# Designing a minibinder against TusC

The target was the sulfurtransferase complex subunit TusC from Moraxellaceae.

Target sequence: MVKSILVIFSQGAGTGQTLLEALSATMVLATFGLNVKVCLLNEAISLLQAPIRSSTPDYQQPFKSAYAMLESFEFYDLLPIWVCQNQQAQLQHFSSSIEHELVDLDPALLSQFDQVLYW

Starting binder sequence: DEELRRQLAAARQFLAAVRSGEFTPPLARTRALISIYKQILASGEPTPERERILRGLISAYEQIAEELERRN

Predicted complex (target, then binder):
Amino acid sequence: MVKSILVIFSQGAGTGQTLLEALSATMVLATFGLNVKVCLLNEAISLLQAPIRSSTPDYQQPFKSAYAMLESFEFYDLLPIWVCQNQQAQLQHFSSSIEHELVDLDPALLSQFDQVLYW
Amino acid sequence: DEELRRQLAAARQFLAAVRSGEFTPPLARTRALISIYKQILASGEPTPERERILRGLISAYEQIAEELERRN
């Protein structure tokens, strides 16, 4: 039986409902007690950027709910989120309240998981 | 278990969006989730309430996969 899963997100918020479904599924897996770790690669690190507050109504800002889902990861034991250390410079310019950690995503790290899902 | 019921409701909303043509998730991801959920169910580890929710999730995702396959 699968006990540990690494979920890798590589696409940014522009994927819309596909991203929201993937985040929801990630939380379901954690809620069933699997050991789930989330890693953001490439464009997906932009998900850590807090949305700019604006007078625009919330229903016109669908990507705001993706950040809200990441904020809730604290309650699912999904934090810290992993980010590859080769993207450290890009992270220095983000404004984020979401706990994250730099890692070297090498074969030894990947082998620690029963399954790696590239979403 | 209240959170899992909410997530089951979300899965049913995703199914409705697939049926209406508003949402087309990757079929490969849908199949992977079904497989994982079935493995959790087979483990015997979930409580009876969690088994009921899990069967609902599997059913919703199987219907999503069936709809995607029909359109291709």

All structures and changes in binding described here were computed, and none has been checked by experiment.

Trial 1. A10L, in the binder's first helix, gave much higher predicted affinity than the starting design. The alanine had no steady contact, and the leucine only grazed target S24. Nearby, however, binder E3 and Q7 gained packing against target M27, and binder L4 against target V28, while binder R29 and Y61 lost hydrogen bonds. The larger side chain may have helped seat the helix. This design became the incumbent.

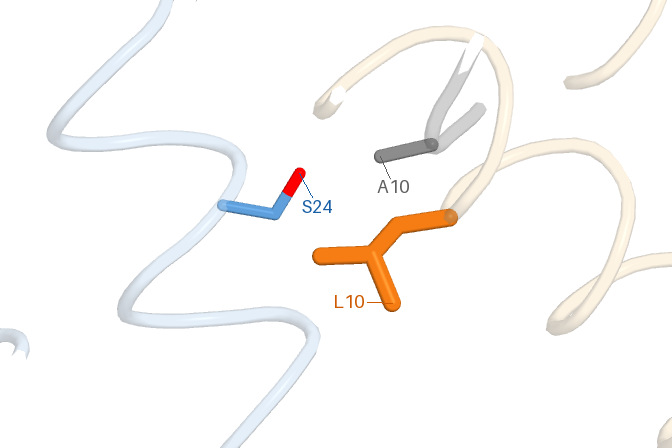
A10L beside target S24, with the old side chain in gray, the new one in orange and the target in blue. Each close-up shows one of several predicted models, with close polar atoms joined by dashes; only those that persist from model to model count as bonds in the text.

Trial 2. With E3T, near the start of helix 1, predicted affinity was much lower. The glutamate had rested against target M27, whereas the threonine met target Y76. Binder Q7 also lost M27, and binder F14 lost target L20. Threonine is less comfortable in a helix and may have shifted this one. The incumbent kept E3.

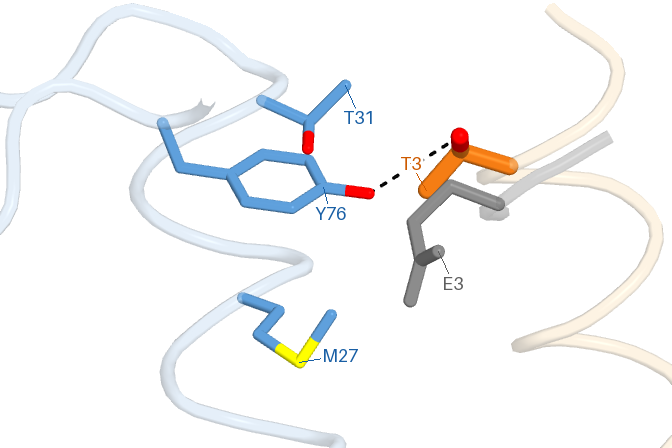
E3T with target M27, T31 and Y76.

Trial 3. Combining E3R, L4T, F14Q and R29A lowered predicted affinity sharply, and the variant could not be placed reliably on the target. In the incumbent, L4 had covered target V28, T31 and F32, F14 had covered target L20, E21 and S24, and R29 in helix 2 had formed a salt bridge with E21. Removing hydrophobic bulk along with that charge pair plausibly cost too much.

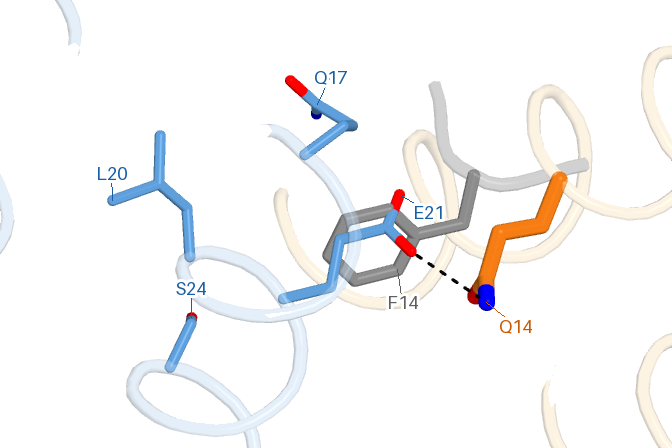
F14Q with target Q17, L20, E21 and S24.

Trial 4. L4E, F14Y, R29A and A32P together also gave much lower predicted affinity. Binder E4 hydrogen-bonded to target T31 but lacked the leucine's contact with V28. The tyrosine reached target F63 and the E21 backbone while leaving L20 and S24, and binder A29 still touched target W119 but could form no salt bridge. Proline may also have strained helix 2, though no single cause was isolated.

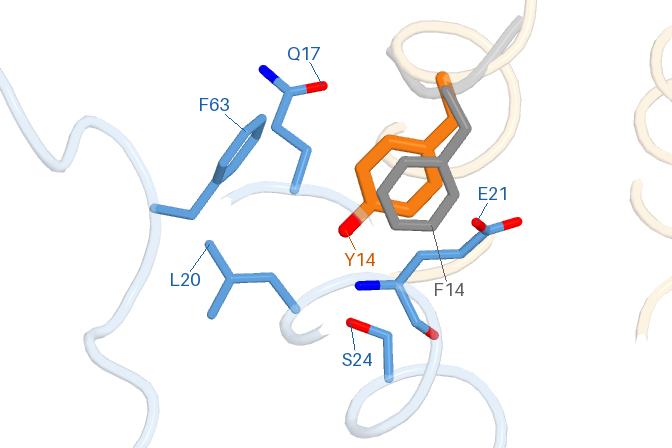
F14Y among target Q17, L20, E21, S24 and F63.

Trial 5. F23W, in the loop after helix 1, left predicted affinity about the same. Both rings lay against target Q17, T18 and E21. Tryptophan added a hydrogen bond to T18 without evident benefit, perhaps because such a bond competes with water. The incumbent kept its phenylalanine.

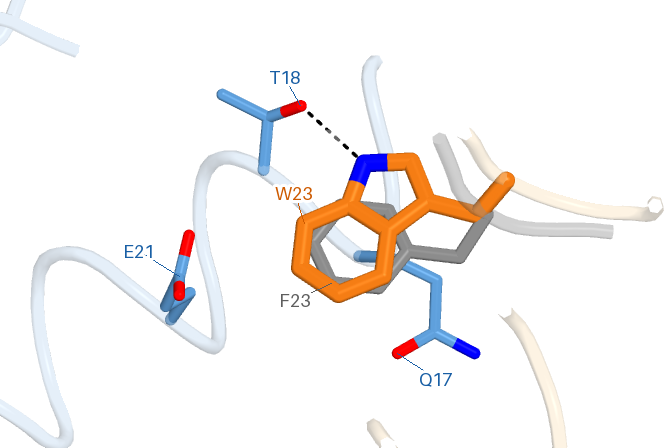
F23W beside target Q17, T18 and E21.

Trial 6. The helix 3 substitution L57F made little difference to predicted affinity. Phenylalanine met target V28 just as leucine had, suggesting that either hydrophobic side chain could cover it. Elsewhere, binder Y61 regained its hydrogen bond to target E21, while helix 1 lost packing against target M27 and some against S24. The substitution was not kept.

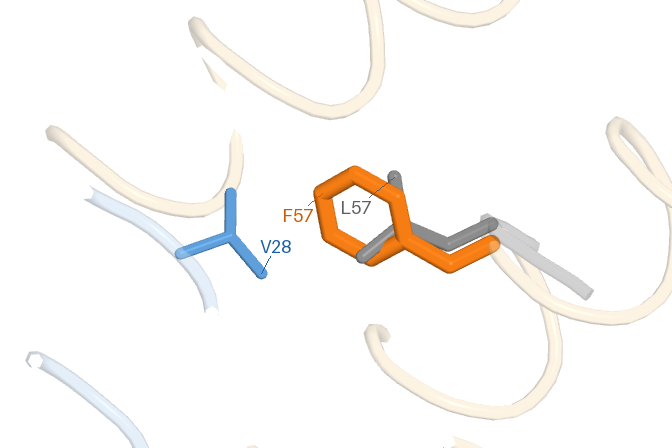
L57F next to target V28.

Trial 7. F14W, in helix 1, lowered predicted affinity. The phenylalanine had fitted against target L20, E21 and S24; tryptophan kept E21 but otherwise reached toward Q17 and F63. Binder E3, L4 and Q7 each lost packing too, so the bulkier ring may have nudged the whole helix out of position.

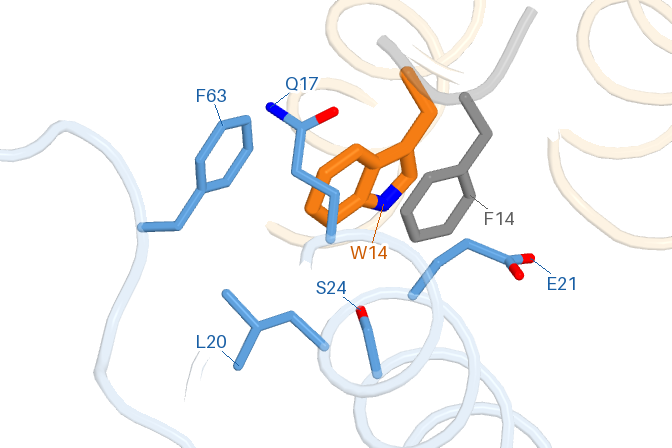
F14W with target Q17, L20, E21, S24 and F63.

Trial 8. After F14E, Q39M, L54K and Y61F, predicted affinity was much lower, and no dependable binding arrangement emerged. The set put a negative charge near target E21 and a positive one where binder L54 had touched target F32. It also removed the glutamine that had hydrogen-bonded to the backbone of target V2, and the hydroxyl of binder Y61. The new charges were plausible culprits, but were not tested separately.

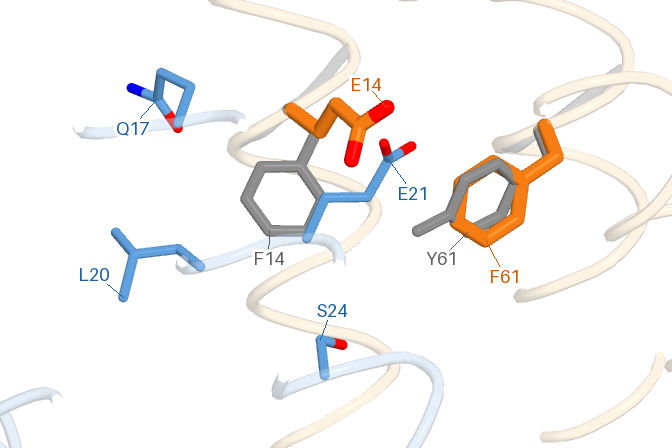
F14E and Y61F laid onto the earlier design's pose, with target Q17, L20, E21 and S24.

Trial 9. The loop substitution F23V led to lower predicted affinity. Where phenylalanine had spanned target Q17, T18 and E21, valine reached only Q17, and helix 1 lost some packing as well. New hydrogen bonds from binder R29 and Y61 did not make up the difference. Since tryptophan had been tolerated, this site seemed to need the reach of a large side chain.

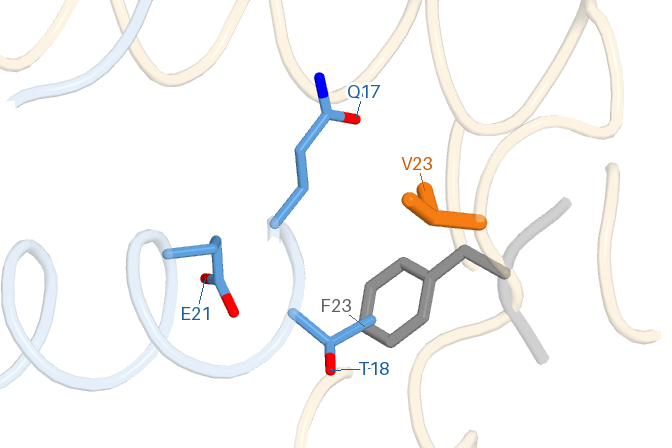
F23V beside target Q17, T18 and E21.

Trial 10. I36V and I40F in helix 2, joined by L54F and L57Y in helix 3, produced much lower predicted affinity and no trustworthy model of the complex. Binder I36 had nestled against target I5, Q115 and L117, while the other original residues covered target M1, V28, F32 and L34. The replacements were still largely hydrophobic, which suggested that shape mattered here too, whether at the interface or within the binder's fold.

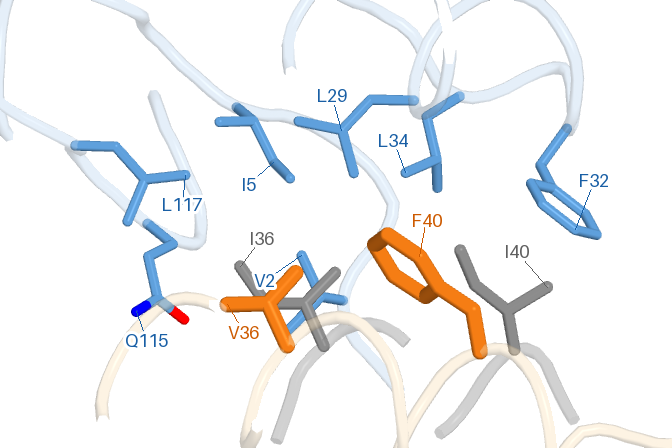
I36V and I40F among target V2, I5, L29, F32, L34, Q115 and L117.

Trial 11. With Y37F in helix 2, predicted affinity was essentially unchanged. Either ring sat against target V28 and L29. These nonpolar side chains offer a hydroxyl no partner, which probably explained why it was dispensable. The incumbent retained Y37.

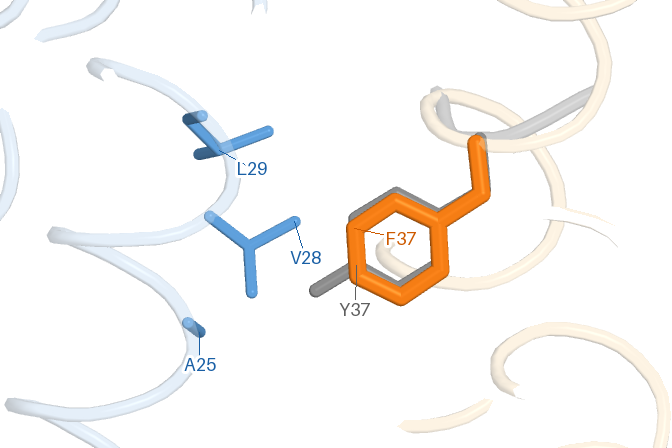
Y37F with target A25, V28 and L29.

Trial 12. F14Y, Y37F, I40G and P46V sent predicted affinity much lower, leaving the binder's placement uncertain. Glycine removed the side chain that had contacted target M1, F32 and L34, and it tends to loosen helices. Valine replaced a loop proline that had also touched F32, and tyrosine added a hydroxyl to the ring beside target L20. Y37F had been neutral alone, so the other substitutions or their combination were likelier causes.

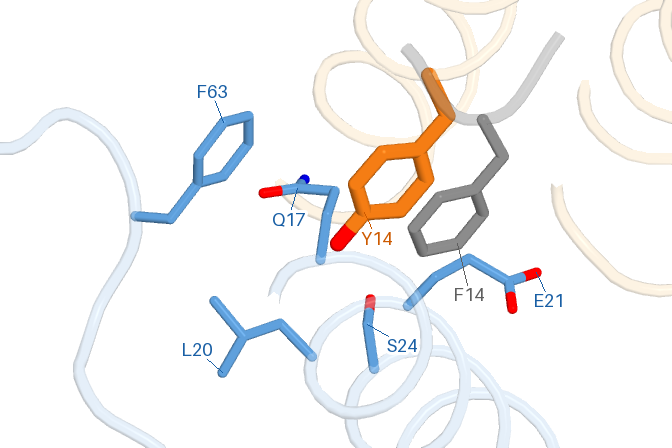
F14Y with target Q17, L20, E21, S24 and F63.

Trial 13. A variant carrying E3S, Q13Y, A32N and P46V had much lower predicted affinity. Binder E3 and P46 had leaned on target M27 and F32, respectively, but binder A32 had only brushed target Q115 and L117, and binder Q13 had no steady partner. The variant yielded no reliable bound structure, and these modest earlier contacts did not explain so large a drop.

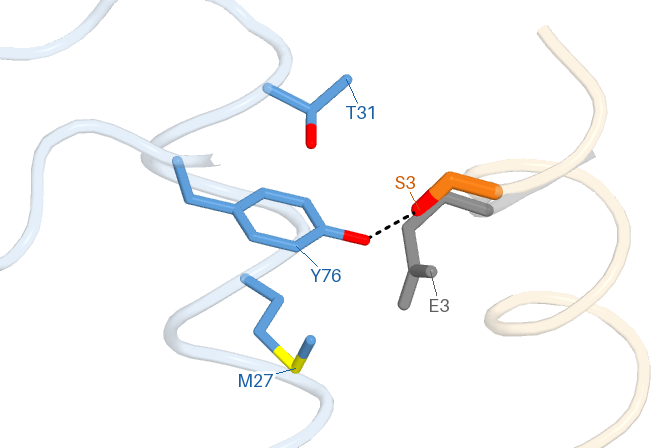
E3S near target M27, T31 and Y76.

Trial 14. Q7N, F23R, L33R and R50E likewise made predicted affinity much lower, with no convincing fit to the target. Binder Q7 had hydrogen-bonded to target S24, and binder R50 to the backbone of target T31. The new arginines replaced the loop's ring and a leucine lying against target W119. Shortened polar side chains and charges at packing sites could both have contributed.

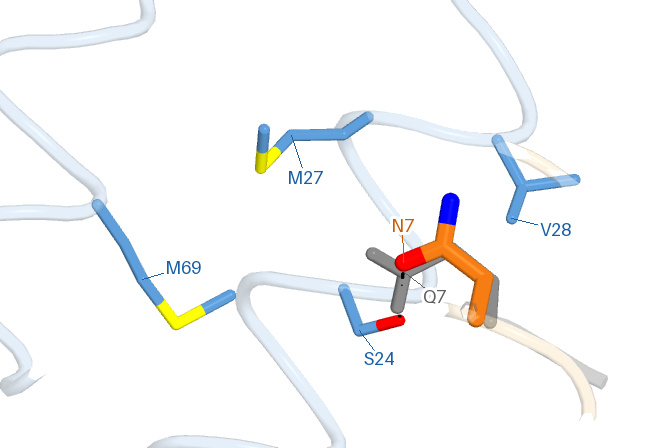
Q7N with target S24, M27, V28 and M69.

Trial 15. With Q7F, F14R, R29Q and Q39E, predicted affinity came out lower. Binder F7 extended its packing to target Y76 but gave up the hydrogen bond to S24. The salt bridge to target E21 moved from binder position 29 to R14, which lacked the old ring's contacts with target L20 and S24. Binder Q29 and E39 preserved their bonds to the target backbone. The new interactions apparently did not repay the losses.

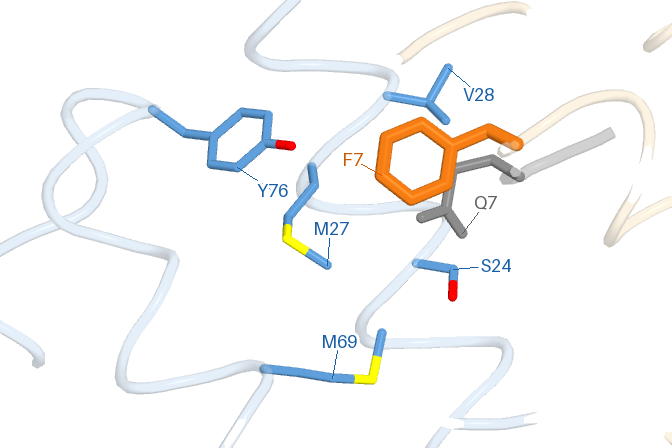
Q7F among target S24, M27, V28, M69 and Y76.

Trial 16. F23W, R50K, L57F and R71Q together gave higher predicted affinity, and all were carried into a new incumbent. Binder W23 added a hydrogen bond to target T18, binder F57 stayed on target V28, and binder Y61 bonded to target E21. In helix 3, K50 only skimmed target T31 and F32, losing the arginine's backbone bond, while position 71 had no steady contact before or after. F23W and L57F had each been neutral alone, and the contacts did not clearly account for the gain.

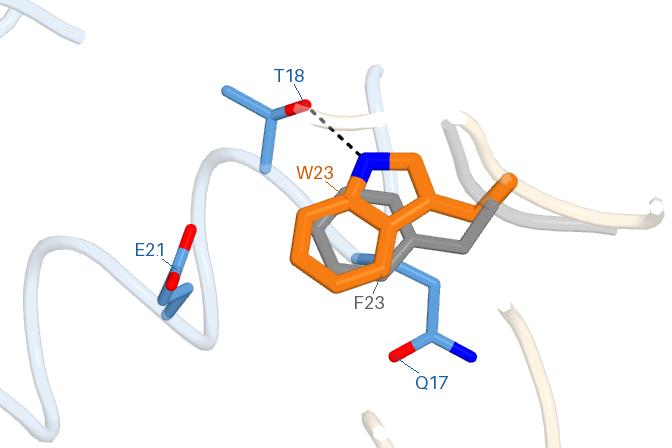
F23W with target Q17, T18 and E21.

Trial 17. Reverting the loop residue with W23F held predicted affinity about level with the new incumbent's. The hydrogen bond to target T18 disappeared, but packing against Q17, T18 and E21 remained. The preceding gain therefore did not appear to depend on tryptophan, although W23 stayed in the incumbent.

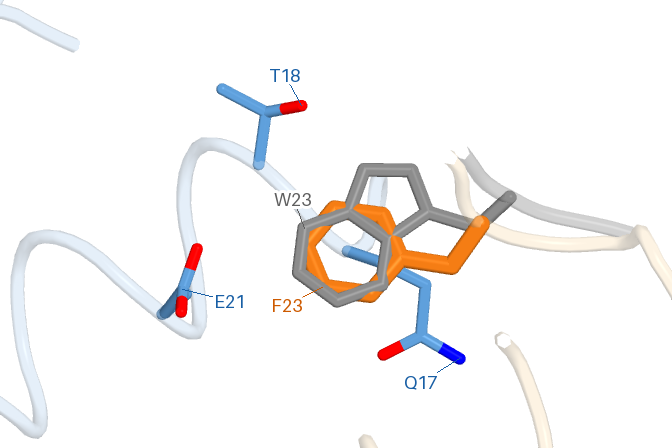
W23F beside target Q17, T18 and E21.

Trial 18. W23S, R29F, K50F and F57Y resulted in much lower predicted affinity. Serine hardly reached target Q17 and T18. Binder F29 spread across target V7, A22, L117, Y118 and W119, but forfeited the salt bridge to E21 and the bond to the Y118 backbone. Binder F50 met target F32, and binder Y57 remained on target V28. The added nonpolar contact seemingly could not replace the loop's ring and the arginine's polar interactions.

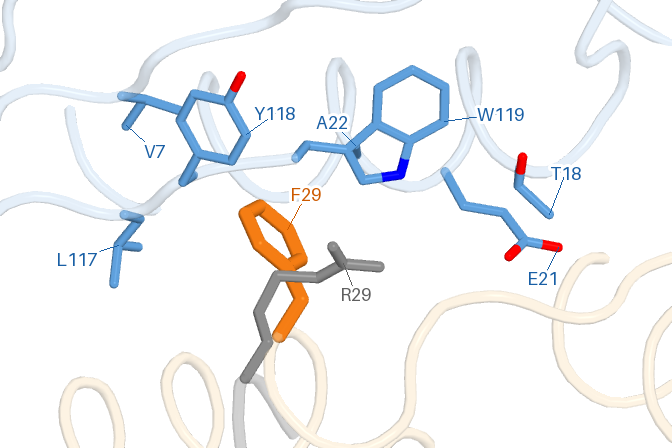
R29F among target V7, T18, E21, A22, L117, Y118 and W119.

The best design overall came from trial 16. It carried A10L, F23W, R50K, L57F and R71Q, had a confidently modeled interface, and showed much higher predicted affinity than the start.

Final binder sequence: DEELRRQLALARQFLAAVRSGEWTPPLARTRALISIYKQILASGEPTPEKERILRGFISAYEQIAEELERQN

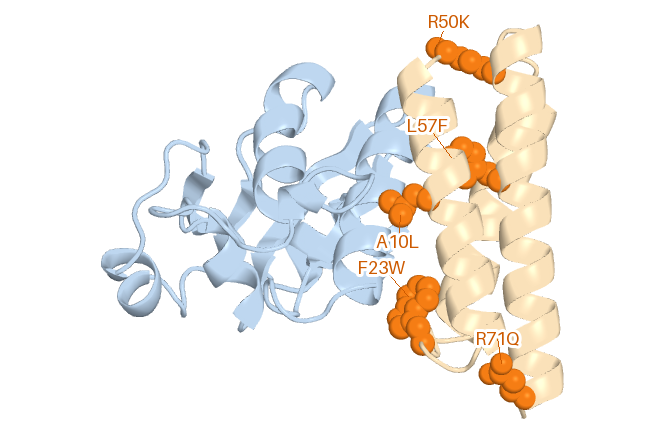
The whole final complex, with the target in pale blue, the binder in pale orange and side chains that differ from the start as orange spheres.

Against TusC, the predictions favored a broad hydrophobic face. Binder L4, Y37, I40, L54 and F57 covered the target patch formed by V28, L29, F32 and L34, while binder L33 and I36 met the target's strands at W119, I5 and L117. Leucine at binder position 10 was the only substitution that helped by itself, despite little direct contact. Elsewhere on the binder, position 14 did best with phenylalanine, position 3 preferred glutamate to threonine, and position 23 favored a large ring, either phenylalanine or tryptophan. Position 37 accepted tyrosine or phenylalanine, and position 57 leucine or phenylalanine.

The favored designs also kept polar links from binder R29 to target E21 and the Y118 backbone, from binder Q7 to target S24, and from binder Q39 to the backbone of target V2, although these residues were only ever changed in groups. The predictions argued against shrinking binder position 23 or enlarging position 14. Less directly, they argued against charges at hydrophobic contacts and against proline or glycine in helix 2. An extra hydrogen bond was not, on its own, a dependable route to higher predicted affinity.